The target is UPF0336 protein SAV_4901 from Streptomyces avermitilis.

Target sequence: MALDQSFVGRSYPPTDPYEVGREKIREFAEAVGDPNPVYTDPEAAKALGYADVIAPPTFVFAITFKAAGQVVQDPQLGLDYSRVVHGDQKFAYTRPVRAGDRLTVTSTIESIKSLAGNDVVDVRGEVHDEAGEHVVTAITKLVARAAEEG

Starting nanobody, numbered sequentially along the chain: QVQLQESGGGLVQPGGSLRLSCAASGFGGSIIIMSWVRQAPGEGREWVSSIIWNGGMTYYADSVKGRFTIARDNVKNTLYLLMDSLKSDDTAVYYCAKVVINPDDLGLYAYWGQGTQVTVSS

Predicted starting complex, target first:
Amino acid sequence: MALDQSFVGRSYPPTDPYEVGREKIREFAEAVGDPNPVYTDPEAAKALGYADVIAPPTFVFAITFKAAGQVVQDPQLGLDYSRVVHGDQKFAYTRPVRAGDRLTVTSTIESIKSLAGNDVVDVRGEVHDEAGEHVVTAITKLVARAAEEG
Amino acid sequence: QVQLQESGGGLVQPGGSLRLSCAASGFGGSIIIMSWVRQAPGEGREWVSSIIWNGGMTYYADSVKGRFTIARDNVKNTLYLLMDSLKSDDTAVYYCAKVVINPDDLGLYAYWGQGTQVTVSS
Repeated sequence: MALDQSFVGRSYPPTDPYEVGREKIREFAEAVGDPNPVYTDPEAAKALGYADVIAPPTFVFAITFKAAGQVVQDPQLGLDYSRVVHGDQKFAYTRPVRAGDRLTVTSTIESIKSLAGNDVVDVRGEVHDEAGEHVVTAITKLVARAAEEG
Repeated sequence: QVQLQESGGGLVQPGGSLRLSCAASGFGGSIIIMSWVRQAPGEGREWVSSIIWNGGMTYYADSVKGRFTIARDNVKNTLYLLMDSLKSDDTAVYYCAKVVINPDDLGLYAYWGQGTQVTVSS
């Protein structure tokens, strides 16, 4: 059964604020194997004009993907999360995430399309800091494979 | 148990090409980032490239942009690094790394392979 197009434009409550810590940034940078000192040395970051260490570009995915889960778990939309796969991921940054940020994510259903019997849902995650300034927009493409009879 | 096994390294002339493979298992987490990291003799680790496994978004170090391509095969659970226009500076042991992030508490689990040697020499 195709997903209801009237859900396009539905927004979900903002996430609880996530406080970005230097130690989590360092842990993440080490885990992905990126030794760039901008992630661990405040003086290196300051030399590039940042107030503190910044996070690698993939860091924010953890909070934006978690936030997109609100869409997957919406019982009114009716996605079968066992059939959902992550089809694509895009980020459009206004600025890097930096230590000391307190970030919220507001997810909106950007589009619902049918393709070859699958539902394709684009979820737009808008990330703001506690001052209300935009940090990054995430587009998370979810592909819900057709349900099998049963 | 997550195991990462690199292969495809070898001796190649400058300007040549290689394809590295990393056979991976244990894709249980919902957030997975895979990376290639290299280490030349007597030097620290150098990040080469990463891919968001879940969505295929790729990132490259400046030193390899335009020459290397990171890719994945979700069916074979295999990460690739396609290396073209190789230079002597690319000589290193290349490691595959996997980061699994628990979305509930943002805990990180990092796994590393044993490495495969790439030697670029005339």

Every structure and every effect on binding described here is computed, not measured.

## Round 1: Gly55

How does predicted binding shift, if at all, when the binder's Gly55 is changed to Asn?

Prediction: It shifts sharply downward, so the starting design remains the reference, our best so far. Gly55, in CDR2, only grazes the target's His86, Asp88 and Gln89. With Asn, the model finds no reliable placement for the binder, leaving the cause unclear.

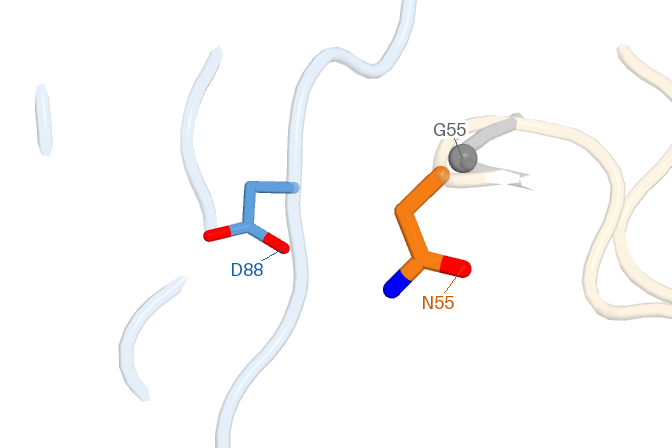
Gly55 to Asn near target Asp88, with the old binder overlaid on the new pose, the old residue gray, the new orange and the target blue. These views use one predicted model apiece and draw its polar contacts as dashes; the discussion ignores those that don't recur across predictions.

## Round 2: Leu108

Is modelled binding gained or reduced with Leu108 to His?

Prediction: Reduced, and the reference stays. This CDR3 leucine rests against the target's Lys24, Glu27 and Phe28. A polar ring may suit that patch less than an aliphatic chain, though the variant's pose is too uncertain to tell.

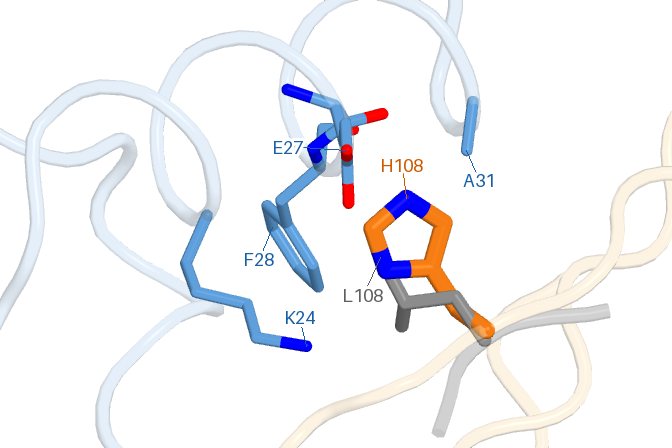
Leu108 to His beside target Lys24, Glu27, Phe28 and Ala31.

## Round 3: Met57, Val99, Leu108

Compared with the reference, do Met57 to Thr, Val99 to Ile and Leu108 to Ile improve predicted binding?

Prediction: No, it is on a par, and none is kept. In CDR2, Thr57 trades methionine's packing against target Gln89 and Lys90 for hydrogen bonds to their backbone, while still touching Phe91. Both CDR3 isoleucines keep their predecessors' partners.

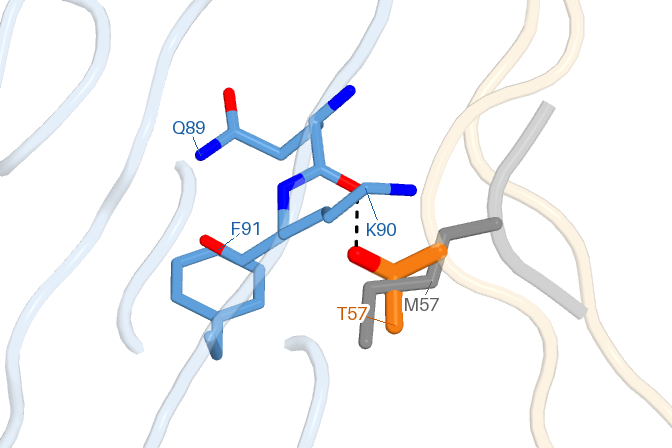
Met57 to Thr with target Gln89, Lys90 and Phe91.

## Round 4: Asn54, Val99, Gly107

Do Asn54 to Gln, Val99 to Ile and Gly107 to Ser compromise modelled recognition of the target?

Prediction: No, it is essentially unaffected, and the reference stands. In CDR2, Gln54 still touches target His86 but loses asparagine's backbone hydrogen bond to it, along with the Phe61 contact. In CDR3, Ile99 stays on target Ala31 and Val32, and position 107 still skims Lys24.

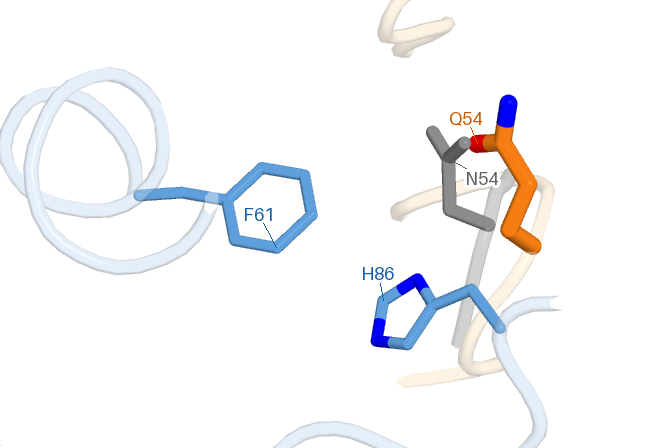
Asn54 to Gln beside target Phe61 and His86.

## Round 5: Val100

Which way, if any, does Val100 to Asp move predicted binding?

Prediction: Upward, and Asp100 joins the reference. Neither residue makes lasting contact with the target from this CDR3 position, and the binder's Asn54 loses its packing on target Phe61. The contacts do not explain the gain.

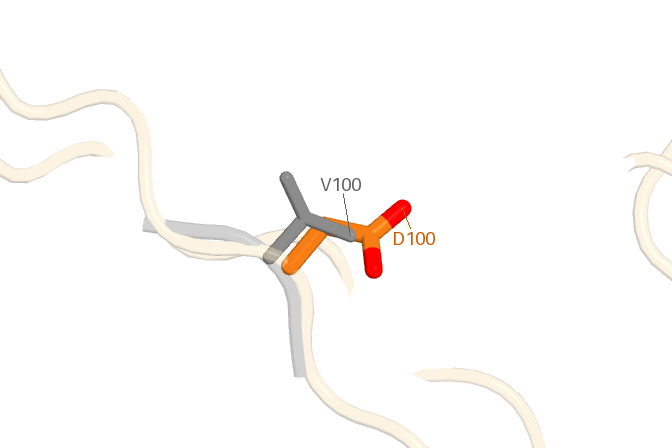
Val100 to Asp, with no target residue near enough to draw.

## Round 6: Ile31, Ser50, Leu108

Is computed binding gained or reduced with Ile31 to Val, Ser50 to Val and Leu108 to Ser?

Prediction: Greatly reduced, so all three are dropped. In the reference, Ile31 in CDR1 lies against target Phe61, Ala62 and Phe65, Leu108 meets Glu27 and Phe28, and Ser50 in CDR2 brushes Val32. Trimming two hydrophobic contacts could be costly, but the variant has no dependable pose to check.

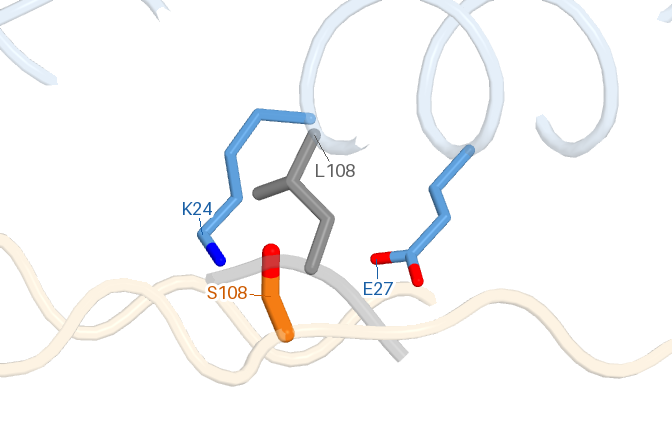
Leu108 to Ser near target Lys24 and Glu27, with the old binder overlaid on the new pose.

## Round 7: Gly55, Met57, Ala110

Do Gly55 to Ala, Met57 to Ile and Ala110 to Arg improve on the reference's predicted binding?

Prediction: Yes, and all three carry forward. Ala55 exchanges glycine's backbone hydrogen bond to target His86 for packing on Phe61 and Gln89. Ile57 keeps target Gln89 but leaves Lys90 and Phe91 for Thr58, while Arg110 in CDR3 loosens the contact with Ala31.

The pose shifts too: the binder's Ile33 gains target Ala31 and Val32, and its Ser35 loses a hydrogen bond to Val32. Better nonpolar packing may be responsible, though no single replacement can take the credit.

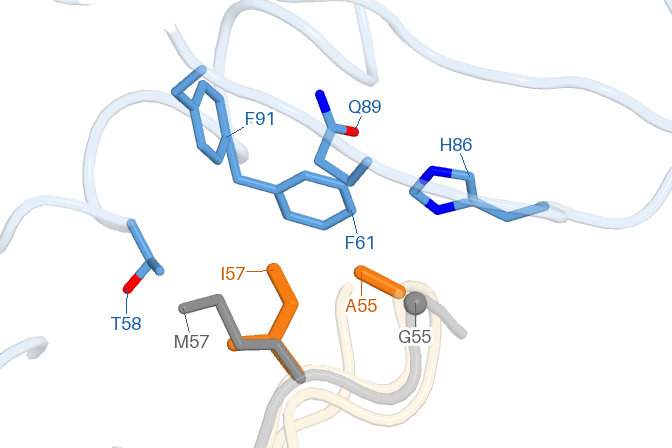
Met57 to Ile and Gly55 to Ala among target Thr58, Phe61, His86, Gln89 and Phe91, with the old binder overlaid on the new pose.

## Round 8: Ile33, Ile52, Tyr59

Do Ile33 to Leu, Ile52 to Leu and Tyr59 to Gln compromise predicted recognition?

Prediction: Yes, and the reference stays. Leu33 preserves its CDR1 contacts, but in CDR2, Leu52 loses target Val32. Gln59 gives up tyrosine's packing on target Val32 and Thr58 and its hydrogen bond to Thr58. Thinner coverage of that patch plausibly explains the decline.

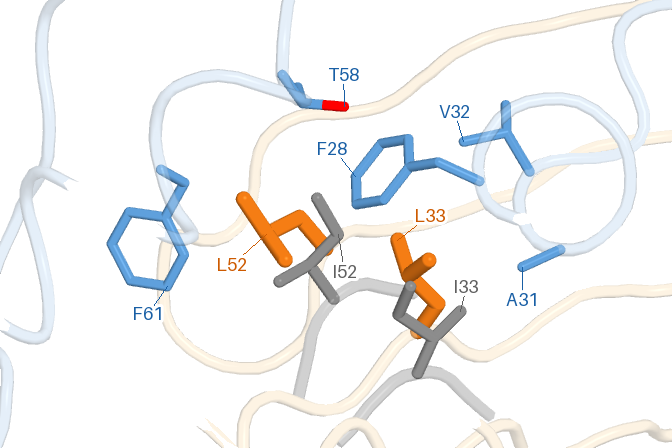
Ile33 to Leu and Ile52 to Leu against target Phe28, Ala31, Val32, Thr58 and Phe61.

## Round 9: Asn54, Val99, Gly107 again

On the current reference, how does modelled binding shift with Asn54 to Gln, Val99 to Ile and Gly107 to Ser?

Prediction: It shifts upward, making this the new reference. The backbone hydrogen bond to target His86 goes again, but the longer Gln54 now packs against Phe61, Phe65 and His86. Positions 99 and 107 keep their contacts. This trio made little difference in round 4, so the intervening change of pose may have brought the aromatic rings within reach.

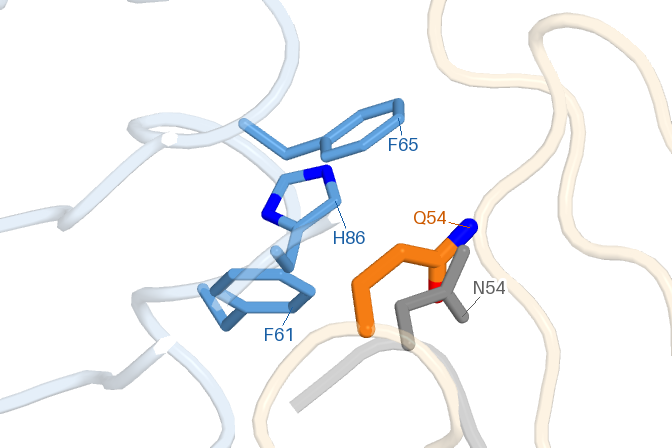
Asn54 to Gln with target Phe61, Phe65 and His86.

## Round 10: Asn102

Is predicted binding gained or reduced with Asn102 to Asp?

Prediction: Neither, and Asn102 stays. This CDR3 position has no persistent target contact in either form, which may be why the added charge matters little.

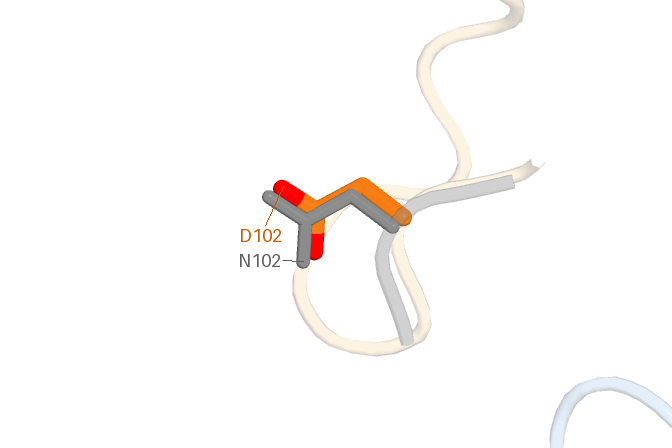
Asn102 to Asp, with no target residue close enough to show.

## Round 11: Ile31, Leu106, Tyr109

Do Ile31 to Trp, Leu106 to Phe and Tyr109 to Leu improve computed binding over the reference?

Prediction: No, it declines steeply, and none is kept. Trp31 leaves target Phe61 and Phe65 for Phe28, and the binder's Gln54 loses the same two rings. In CDR3, Phe106 retains leucine's contacts and position 109 stays off the interface. Disruption around those rings is a likely cause.

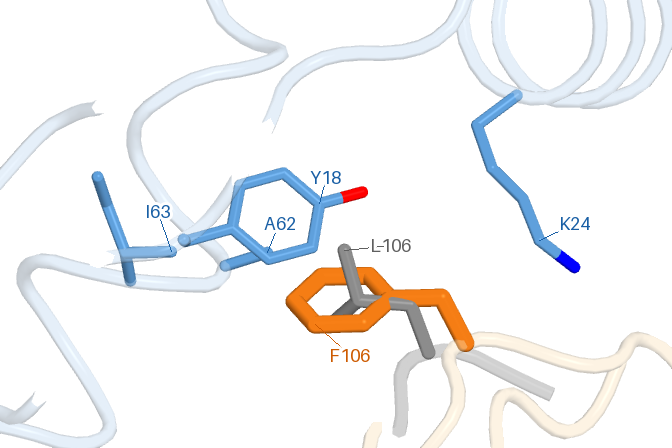
Leu106 to Phe among target Tyr18, Lys24, Ala62 and Ile63.

## Round 12: Ile57, Ile99, Ser107

Does modelled recognition suffer with Ile57 to Ala, Ile99 to Val and Ser107 to Gly?

Prediction: No, it is about the same, and the reference holds. Ala57 scarcely reaches target Thr58, where isoleucine packed, while the two reversions keep their contacts. This hints that Gln54 drove round 9's gain, although the change at 57 prevents a clean test.

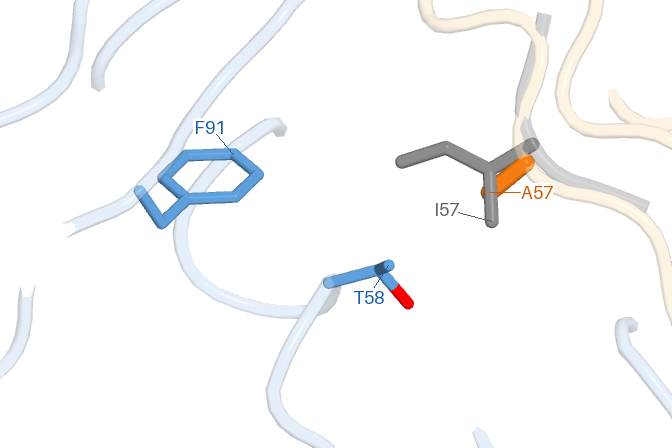
Ile57 to Ala near target Thr58 and Phe91.

## Round 13: Gln54, Ile57, Leu108

How does predicted binding respond to Gln54 to Leu, Ile57 to Ala and Leu108 to Val?

Prediction: It drops a long way, leaving the reference in place. Leu54 keeps glutamine's partners and adds a backbone hydrogen bond to target His86. However, Ala57 and Val108 draw back from target Thr58 and Glu27, and the binder's Ile99 loses Ala31. Since Ala57 was tolerated in round 12, suspicion falls on the other two replacements or the combination.

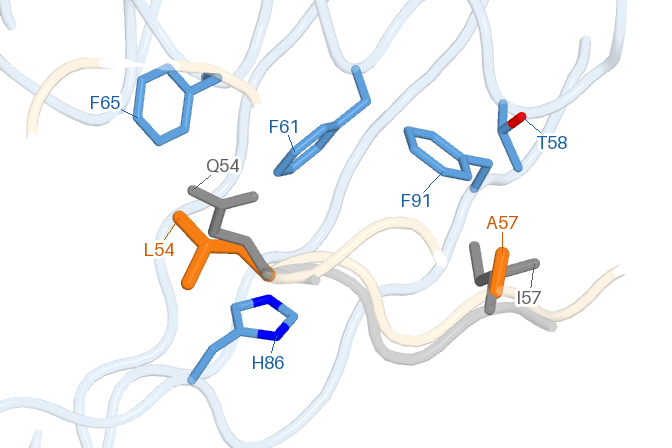
Gln54 to Leu and Ile57 to Ala with target Thr58, Phe61, Phe65, His86 and Phe91.

## Round 14: Ile33, Leu106, Leu108

Is modelled binding gained or reduced with Ile33 to Met, Leu106 to Tyr and Leu108 to His?

Prediction: Heavily reduced, and all are discarded. In the reference, Ile33 covers target Phe28, Ala31 and Val32, Leu106 nestles among Tyr18, Lys24 and Ala62, and Leu108 meets Glu27. The variant cannot be placed with confidence. His108 was unfavorable alone, so it probably contributes.

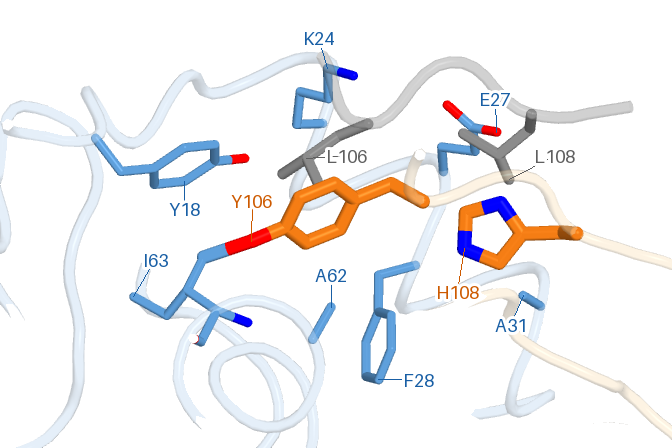
Leu106 to Tyr and Leu108 to His near target residues including Tyr18, Lys24, Glu27 and Phe28.

## Round 15: Ile31

Does Ile31 to Trp alone compromise predicted recognition?

Prediction: Yes, severely, so Ile31 stays. Trp31 keeps target Phe61 and Ala62 and adds Phe28 and Phe59, but loses Phe65. The binder's Ile52 and Ala55 also come off Phe61, and its Gln54 off Phe65. The bulky indole appears to make contacts at its neighbors' expense, and could account for round 11.

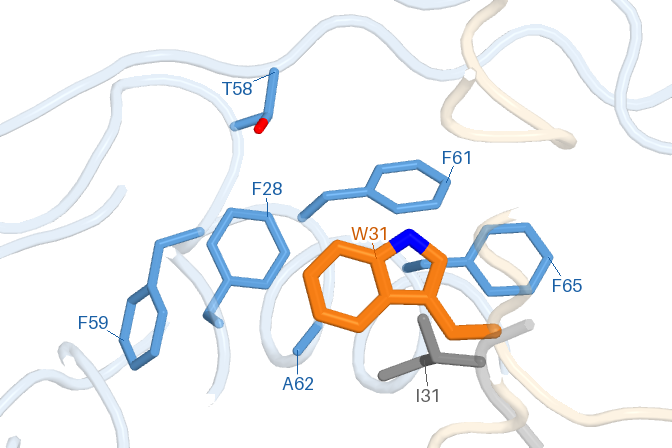
Ile31 to Trp among target Phe28, Thr58, Phe59, Phe61, Ala62 and Phe65.

## Round 16: Ser30, Ala55, Tyr59

Against the reference, do Ser30 to Met, Ala55 to Asn and Tyr59 to Arg improve predicted binding?

Prediction: No, it is comparable, and the reference is retained. The pose shifts, and Met30 in CDR1 takes over target Phe61, Ala62 and Phe65 from the binder's Ile31. Asn55 moves from target Phe61 and Gln89 to Thr58, while Arg59 loses tyrosine's hydrogen bond to Thr58. New contacts from the binder's Phe27 to target Ser82, Val85 and Arg145 may compensate. Asn55's cost in round 1 thus seems to depend on context.

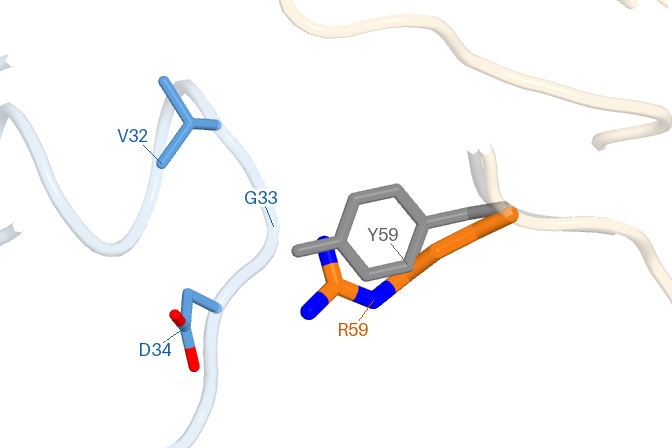
Tyr59 to Arg near target Val32, Gly33 and Asp34, with the old binder overlaid on the new pose.

## What the predictions favor

The best design comes from round 9 and carries Gln54, Ala55, Ile57, Ile99, Asp100, Ser107 and Arg110. It is predicted to bind far better than the start, with moderate confidence in the modelled interface.

Final sequence: QVQLQESGGGLVQPGGSLRLSCAASGFGGSIIIMSWVRQAPGEGREWVSSIIWQAGITYYADSVKGRFTIARDNVKNTLYLLMDSLKSDDTAVYYCAKIDINPDDLSLYRYWGQGTQVTVSS

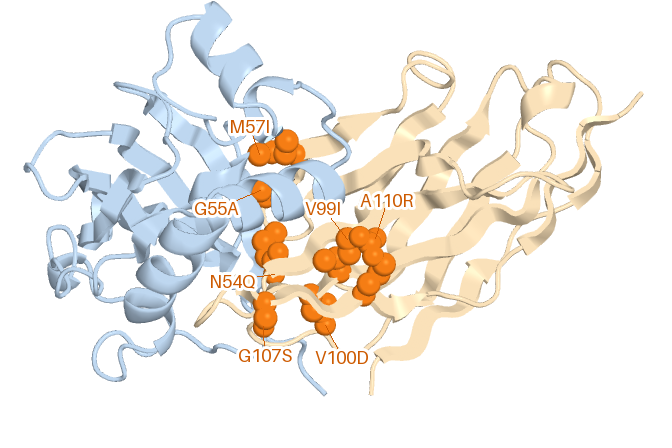
The final complex, with the target pale blue, the binder pale orange and side chains that differ from the start as orange spheres.

The predictions favor well-fitted, mostly nonpolar coverage of the target's helices. Around target Phe61, Ala62 and Phe65, that means medium aliphatic side chains at binder positions 31 and 52, supported by a long, polar Gln54 and a small Ala55. Around target Phe28, Ala31, Val32 and Thr58, it means Ile33 and a Tyr59 that can both pack and hydrogen bond.

In CDR3, the favored design sets Leu106 against target Tyr18 and Lys24, Leu108 against Glu27, and Asp104 in a salt bridge with Lys66. Asp100 helps without any steady contact, while positions 57, 99, 102 and 107 tolerate some variation.

The predictions argue against tryptophan at 31 and histidine at 108, each unfavorable alone. With less certainty, they also discourage shortening Leu108, and any combination that pulls the binder off target Phe61 and Phe65 without supplying another side chain to cover them.